Mutating a minibinder against a phage tail assembly chaperone-like protein

The target was a phage tail assembly chaperone-like domain-containing protein from Pseudomonadota.

Target sequence: MHIRLTNGNPEKYTVWQLRRDNPQTSFPAEISDSTLADYGVFPVTPTERPDVDPRTERLEEGTPILIDGQWTQQWWIVALTDDEIAARDEAQGDQIRAERTQRLSDTDWTQVDDAPLSNGQKAAWAAYRQALRDIPQQGGFPWDVVWPETP

Starting binder sequence: QSSEEKFQKLLVKIVAILNQKNPSEAELEEMLEMLLKMAAEQATVMIQEMIRSVKYLLARKRRKRKKKKKKQ

Computed backbone of the complex, before any changes:
């Protein structure tokens, strides 16, 4: 990841753009930082993404800032709109339902007549499977789900 | 100190606070104060982005503090 300085202002810029903007220049396959600097192009030091609330927040990459001689990647936490939150609630609910479907499918064998289980064991598995079906009715659904334990 | 050097020192200080995993309410308030002073001297898109983000983080921190008080 790189930036280009134009009148002291950093802007996102790629090595691909450098080649496109200088079509008469023969660049090597790997362009050195010193050659890039001749064109006002500098690498950006990557940074760890901050944690965000997956329901209500997203990240934006900000303008890099020069820190100790290195252009350094910045992250800004941005609030989602109500419509974006509603879409995330729906997507999260879909994800939980898909996981529930998988756990029900993985335990279908416990409900066949010839399963190697006692009647008490079959009843315990049926209760587990009912708790799975009831997940969408939990007050914390879809973001704070309590998964039942297997017998 | 030149105006540019002063500006750069303030940016480095702000970024150091933002790179903490959980900056305090007081740190966010100090950061916002520094950013507003910088915007008064030289408003840029970068400073405006930072102000927007810090205002949101500060509001979020204050809401979480109020929730903890109500649970007690």
């Amino acid at each position: 990841m790189h930036i280009r300085l134009t009148n002291g202002n950093p802007e996102k810029y790629t090595v691909w753009q450098l080649r496109r903007d200088n079509p008469q220049t023969s660049f090597p396959a790997e362009i050195s930082d010193s050659t890039l600097a001749d064109y006002g192009v500098f690498p950006v030091t990557p940074t760890e993404r901050p944690d965000v609330d997956p329901r209500t927040e997203r990240l934006e990459e900000g303008t890099p800032i020069l820190i100790d001689g290195q252009w350094t990647q910045q992250w800004w936490i941005v609030a989602l709109t109500d419509d974006e939150i509603a879409a995330r609630d729906e997507a999260q609910g879909d994800q939980i339902r898909a996981e529930r479907t998988q756990r029900l499918s993985d335990t279908d064998w416990t409900q066949v007549d010839d399963a190697p289980l006692s009647n008490g064991q079959k009843a315990a598995w049926a209760a587990y499977r009912q708790a799975l079906r009831d997940i969408p009715q939990q007050g914390g659904f879809p973001w704070d789900v309590v998964w039942p334990e297997t017998p | 100190q030149s105006s540019e050097e002063k500006f750069q020192k303030l940016l480095v200080k702000i970024v150091a606070i933002l790179n903490q995993k959980n900056p305090s309410e007081a740190e966010l308030e100090e950061m916002l104060e520094m950013l507003l002073k910088m915007a008064a001297e030289q408003a840029t898109v970068m400073i405006q982005e930072m102000i927007r983000s810090v205002k949101y983080l500060l509001a979020r921190k204050r809401r979480k503090r109020k929730k903890k008080k109500k649970k007690q």

All structures, gains, losses and neutral results described here were computed rather than measured.

The first trial introduced L11I+V15A+S53N. In binder helix 1, Leu11 rested on target Ile65, and Val15 on Ile65, Ile67 and Gln74. In helix 3, Ser53 grazed target Trp76 and Ile77. Predicted binding was essentially unchanged, so the starting design remained the parent sequence. Ile11 and Ala15 touched only target Ile65, while Asn53 met Trp76 and hydrogen-bonded to the Ile77 backbone. Binder Glu49 also engaged Trp76. Gains on one helix may have offset losses on the other.

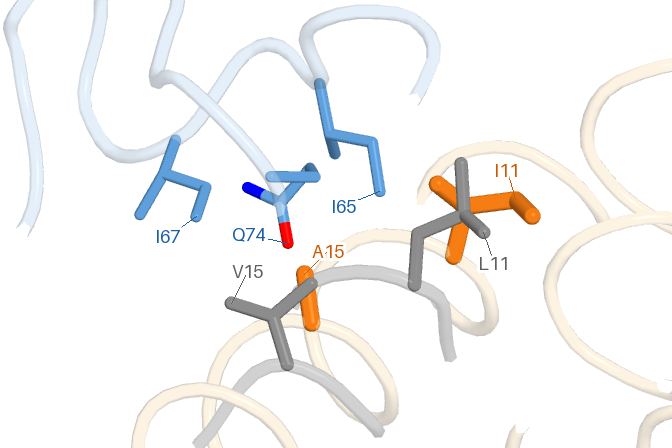
V15A and L11I near target Ile65, Ile67 and Gln74, with old side chains gray, new ones orange and target residues blue. Dashes in these pictures mark polar contacts in a single prediction; a bond that most other predictions lack is treated as absent in the text.

Trial 2 tested V12A+M46Q+I47V. Val12 in helix 1 brushed target Leu66 and Ile67, while in helix 3 Met46 lay against target Thr63 and Ile47 had no lasting contact. The variant came out ahead in the prediction and became the parent sequence. Ala12 and Val47 stayed off the target, but Gln46 reached Ile65 as well as Thr63. Binder Gln8 lost its hydrogen bond to the Leu66 backbone, while binder Glu49 gained bonds to Trp76 and to the side chain and backbone of Thr63. That network may explain the gain, though no mutation was isolated.

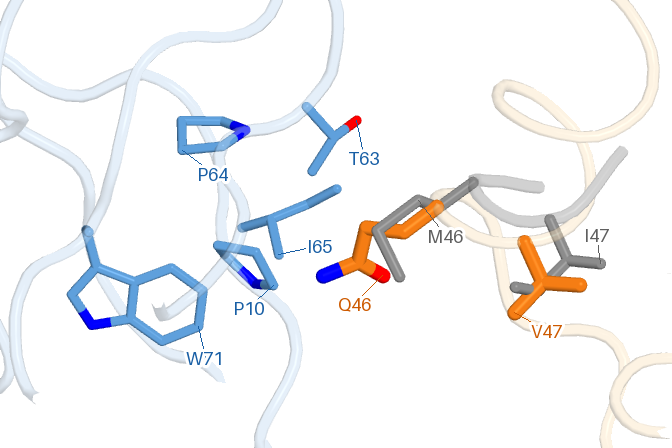
M46Q and I47V near target Thr63, Pro64 and Ile65.

Next came Q8L+V45I+E49L. Gln8 in helix 1 and Val45 in helix 3 lightly touched target Leu66 and Thr63, respectively. Glu49, also in helix 3, held its new hydrogen bonds and lay against target Gly62 and Trp76. The calculation strongly disfavored the variant and could not place it reliably. Leucine's side chain cannot hydrogen-bond, making the loss of Glu49 a plausible cause.

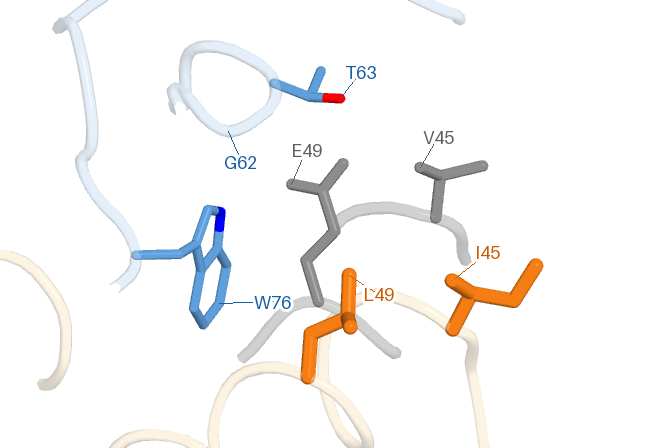
E49L and V45I near target Gly62, Thr63 and Trp76.

Trial 4 combined L18M+V45M+Y56V+R60A. Leu18 in helix 1 contacted target Trp76, and Val45 grazed Thr63. Farther along helix 3, Tyr56 lay against target Glu57, Ile77 and Ala79 and hydrogen-bonded to Glu57, with which binder Arg60 formed a salt bridge. Predicted binding was greatly reduced, and no dependable arrangement emerged. Short nonpolar side chains at 56 and 60 probably left that acidic residue without partners.

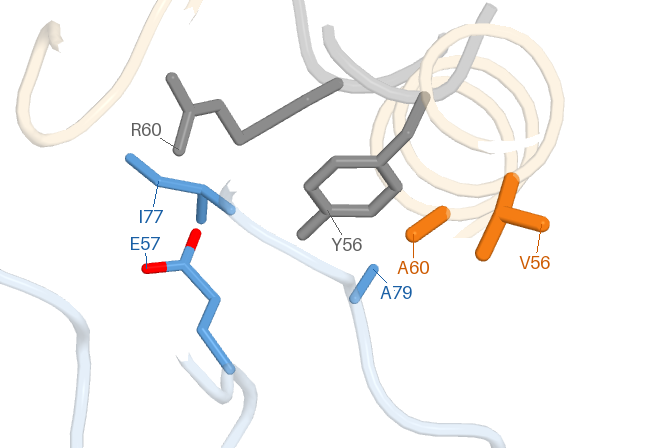
Y56V and R60A near target Glu57, Ile77 and Ala79.

Trial 5 made S53Q alone, at a serine that now rested on target Trp76. The mutant was predicted to bind more tightly and was carried forward. Gln53 kept that contact, packed against target Ile77 and hydrogen-bonded to its backbone. Asparagine had made this bond in trial 1 without a net gain, albeit alongside other mutations, so glutamine's advantage may lie in combining the bond with longer reach.

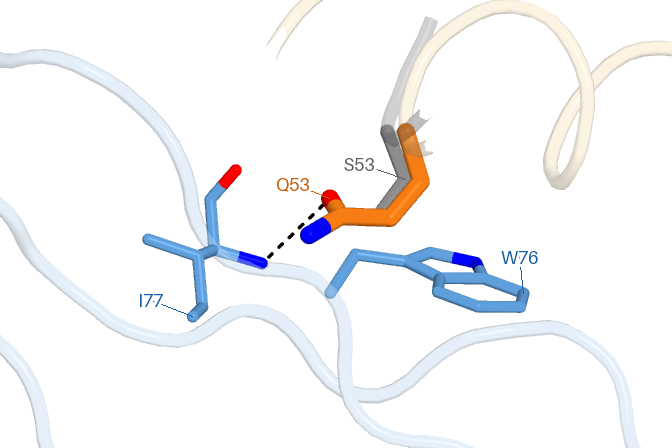
S53Q near target Trp76 and Ile77.

In trial 6, L11Q+L18A+Y56D replaced Leu11 and Leu18, which now only skimmed target Ile65 and Trp76, and Tyr56, still engaged with target Glu57, Ile77 and Ala79. The variant came out far behind in the prediction, with its placement uncertain. Aspartate lacks tyrosine's ring and might repel Glu57, although losing the leucines could also have mattered.

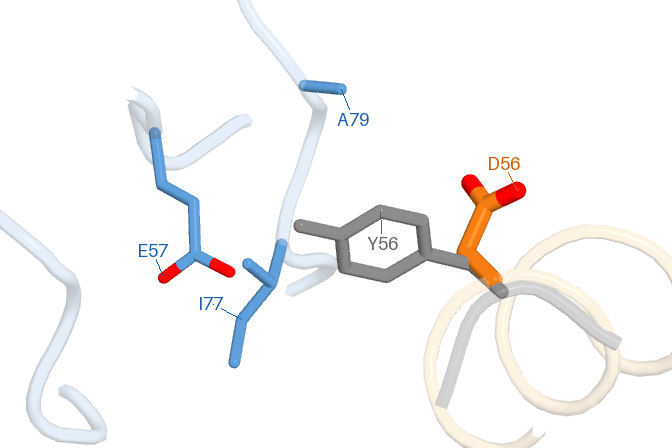
Y56D, overlaid on the parent sequence's pose, near target Glu57, Ile77 and Ala79.

Trial 7 applied K6R+Q8E+L10T+M38S to helices 1 and 2. Of the original residues, only Gln8 reached the target, faintly touching Leu66. The calculation showed no real preference, and the parent sequence stayed. Glu8 kept the faint contact and the others made none, which likely explains the neutral result.

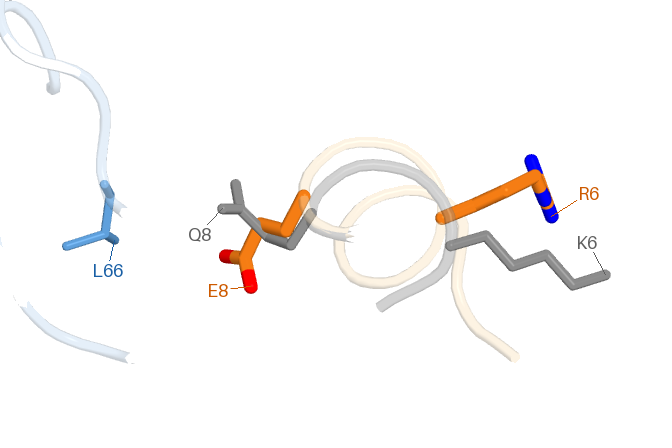
Q8E and K6R, shown with target Leu66.

Trial 8 brought V15H+E30D+Q48L+R60K. Val15 sat on target Ile65 and Ile67, and Arg60 paired with target Glu57. Glu30 in helix 2 and Gln48 in helix 3 had no stable target partner. The set was predicted to stabilize the complex and gave the new parent sequence. His15 and Lys60 preserved their predecessors' contacts, and Asp30 and Leu48 added none. Binder Val45 settled onto target Thr63, while binder Gln46 and Met50 left Ile65. These shifts do not clearly explain the gain.

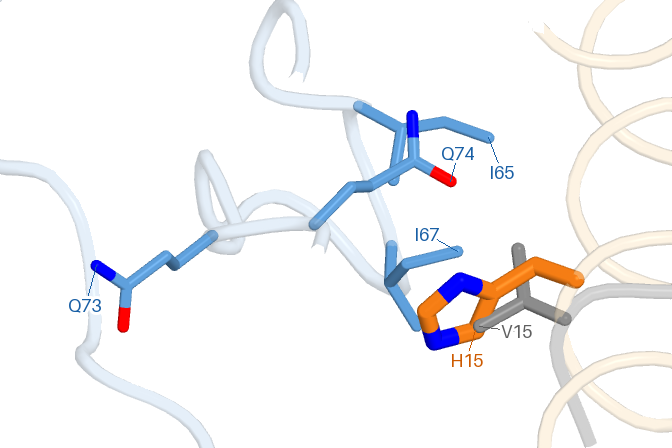
V15H near target Ile65, Ile67, Gln73 and Gln74.

Trial 9 tested Q53F, replacing the glutamine that spanned target Trp76 and Ile77 and bonded to the latter's backbone. The mutant was predicted to bind much more weakly. Phe53 retained only Trp76, and binder Leu11 and Val45 lost their hold on target Ile65 and Thr63. The bulky ring could not supply the hydrogen bond and may have shifted the binder.

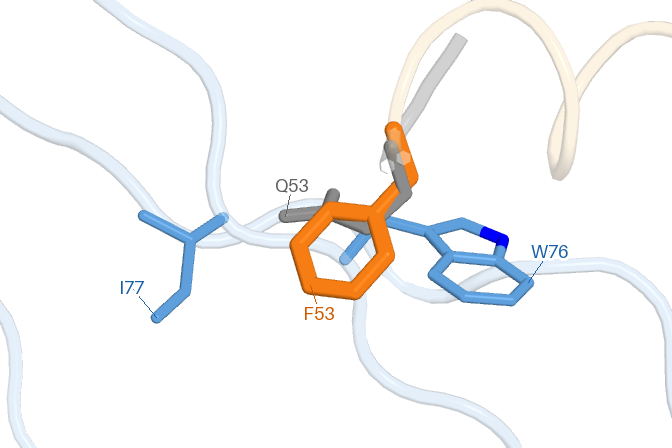
Q53F near target Trp76 and Ile77.

H15F+E49F+Q53M followed. His15 had touched target Ile65 and Ile67, Glu49 had bonded to target Thr63 and Trp76, and Gln53 to the Ile77 backbone. This combination was heavily disfavored by the calculation. Phe15 added target Thr47, Thr72 and Gln74, and binder Lys21 gained a salt bridge to target Glu48. However, Phe49 merely lay on Trp76, and Met53 on Trp76 and Ile77, while binder Val45 and Gln46 left Thr63. The new contacts apparently could not replace the lost hydrogen bonds.

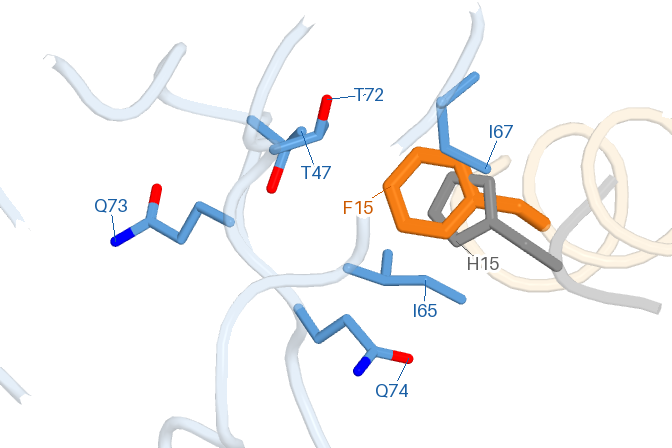
H15F near target Thr47, Ile65, Ile67, Thr72 and Gln74.

Trial 11 made M50Q in helix 3, where methionine leaned on target Trp76. Predicted binding stayed about the same, and the mutation was not kept. Gln50 held that contact and hydrogen-bonded to target Gln74. A new bond may barely repay the cost of taking polar groups out of water.

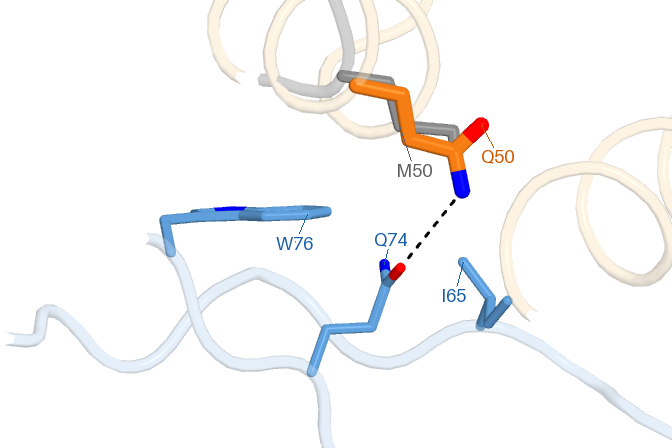
M50Q near target Ile65, Gln74 and Trp76.

Trial 12, I17V, shortened a helix 1 residue with no persistent target contact. It came out roughly level with the parent sequence and was set aside. Val17 also stayed off the target, so the missing methyl group probably mattered little.

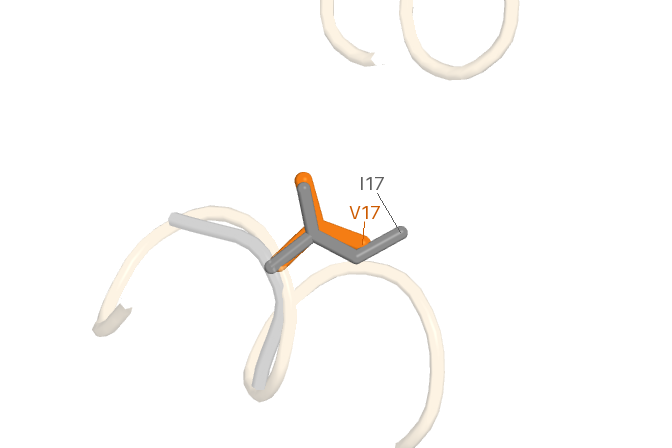
I17V, with no target residue close enough to draw.

Trial 13 altered helix 3 with V45A+Q46L+R52E+Y56F. Val45 and Gln46 touched target Thr63, and Gln46 bonded to the Pro64 backbone. Arg52 formed a salt bridge with target Glu60, and Tyr56 a hydrogen bond with target Glu57. Predicted binding was practically unchanged, leaving the parent sequence in place. Those polar links vanished and Ala45 only grazed the target, but Leu46 covered target Thr63 and Ile65, and Phe56 covered target Glu57, Ile77 and Ala79. Either the links contributed little or nonpolar packing compensated.

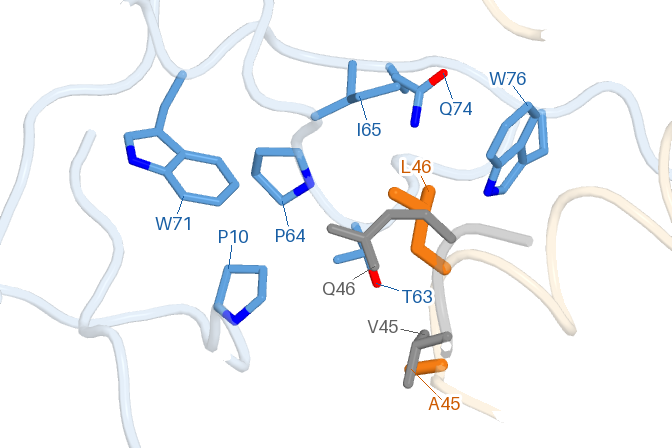
Q46L and V45A near target Thr63, Pro64 and Ile65.

Trial 14 isolated Q8E, at the glutamine that brushed target Leu66. The calculation was about neutral, and the mutation was dropped. Glu8 sat more firmly on Leu66 while binder Val45 left target Thr63, perhaps an even trade.

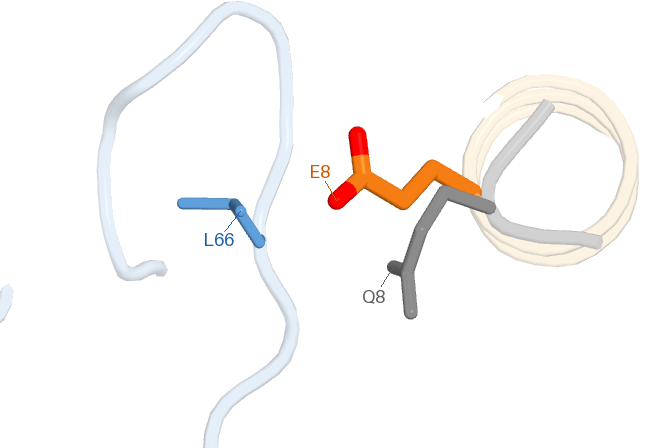
Q8E near target Leu66.

Trial 15 introduced L10I+A12V+H15R+L36E. Ala12 grazed target Ile67 and His15 rested on Ile65 and Ile67, while Leu10 in helix 1 and Leu36 in helix 2 lacked target partners. The set was predicted neither to stabilize nor to destabilize the complex appreciably, and was not adopted. Arg15 kept target Ile65 but exchanged Ile67 for packing and a hydrogen bond with Gln74. Binder Gln8 regained its bond to the Leu66 backbone as binder Leu11 left Ile65, so the effects may have cancelled.

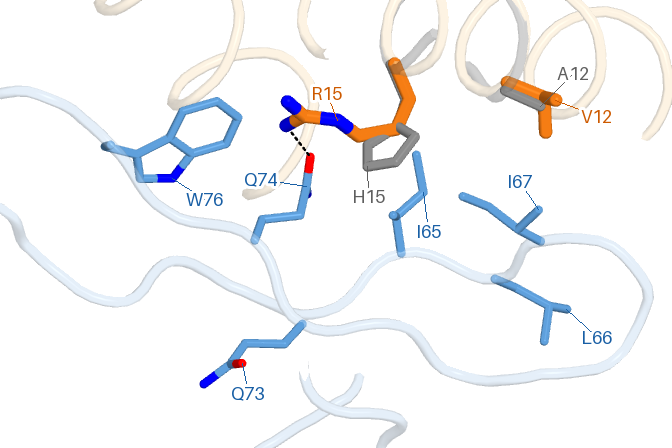
H15R and A12V near target Ile65, Leu66, Ile67 and Gln74.

Trial 16 tested L11V+V45N+E49Q+M50W. Leu11, Val45 and Met50 lay against target Ile65, Thr63 and Trp76, respectively, and Glu49 bonded to the latter two. Predicted binding was reduced. Trp50 kept target Trp76 and bonded to Gln74, but Val11 made only glancing contacts and Asn45 none. Gln49 touched Trp76 without hydrogen bonds, and binder Gln46 lost target Thr63 and Pro64. Disruption around that loop was a likely cause.

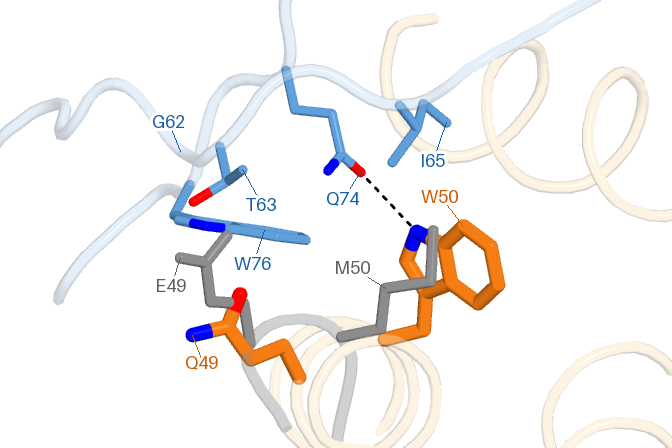
E49Q and M50W near target Thr63, Gln74 and Trp76.

The best design was therefore the parent sequence from trial 8, carrying V12A+V15H+E30D+M46Q+I47V+Q48L+S53Q+R60K. It came out far ahead of the start in the prediction, with a confidently modelled interface.

Final binder sequence: QSSEEKFQKLLAKIHAILNQKNPSEAELEDMLEMLLKMAAEQATVQVLEMIRQVKYLLAKKRRKRKKKKKKQ

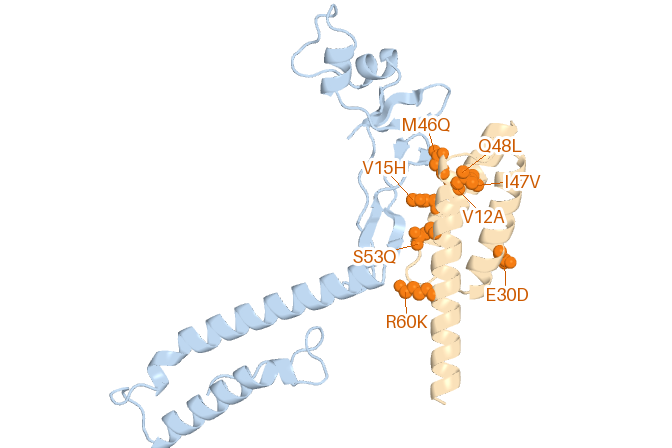
The final complex, with the target pale blue, the binder pale orange and side chains that differ from the start as orange spheres.

Against this target, the predictions favored a helix 3 that combined packing with hydrogen bonds to the target's backbone: glutamate at 49 for target Thr63 and Trp76, and glutamine at 53 for target Trp76 and Ile77. They also appeared to favor an aromatic ring at 56 over target Ile77 and Ala79, and lysine or arginine at 60 beside target Glu57, although that evidence came from combined mutations. Helix 1 covered target Ile65, Ile67 and Trp76 through leucines at 11 and 18 and histidine at 15. Binder positions 15, 46, 50 and 52 tolerated alternatives, and extra hydrogen bonds to target Gln74 brought no evident benefit. The clearest change to avoid was phenylalanine at 53, and every combination that replaced binder Glu49 or removed the ring at 56 was also disfavored by the calculation.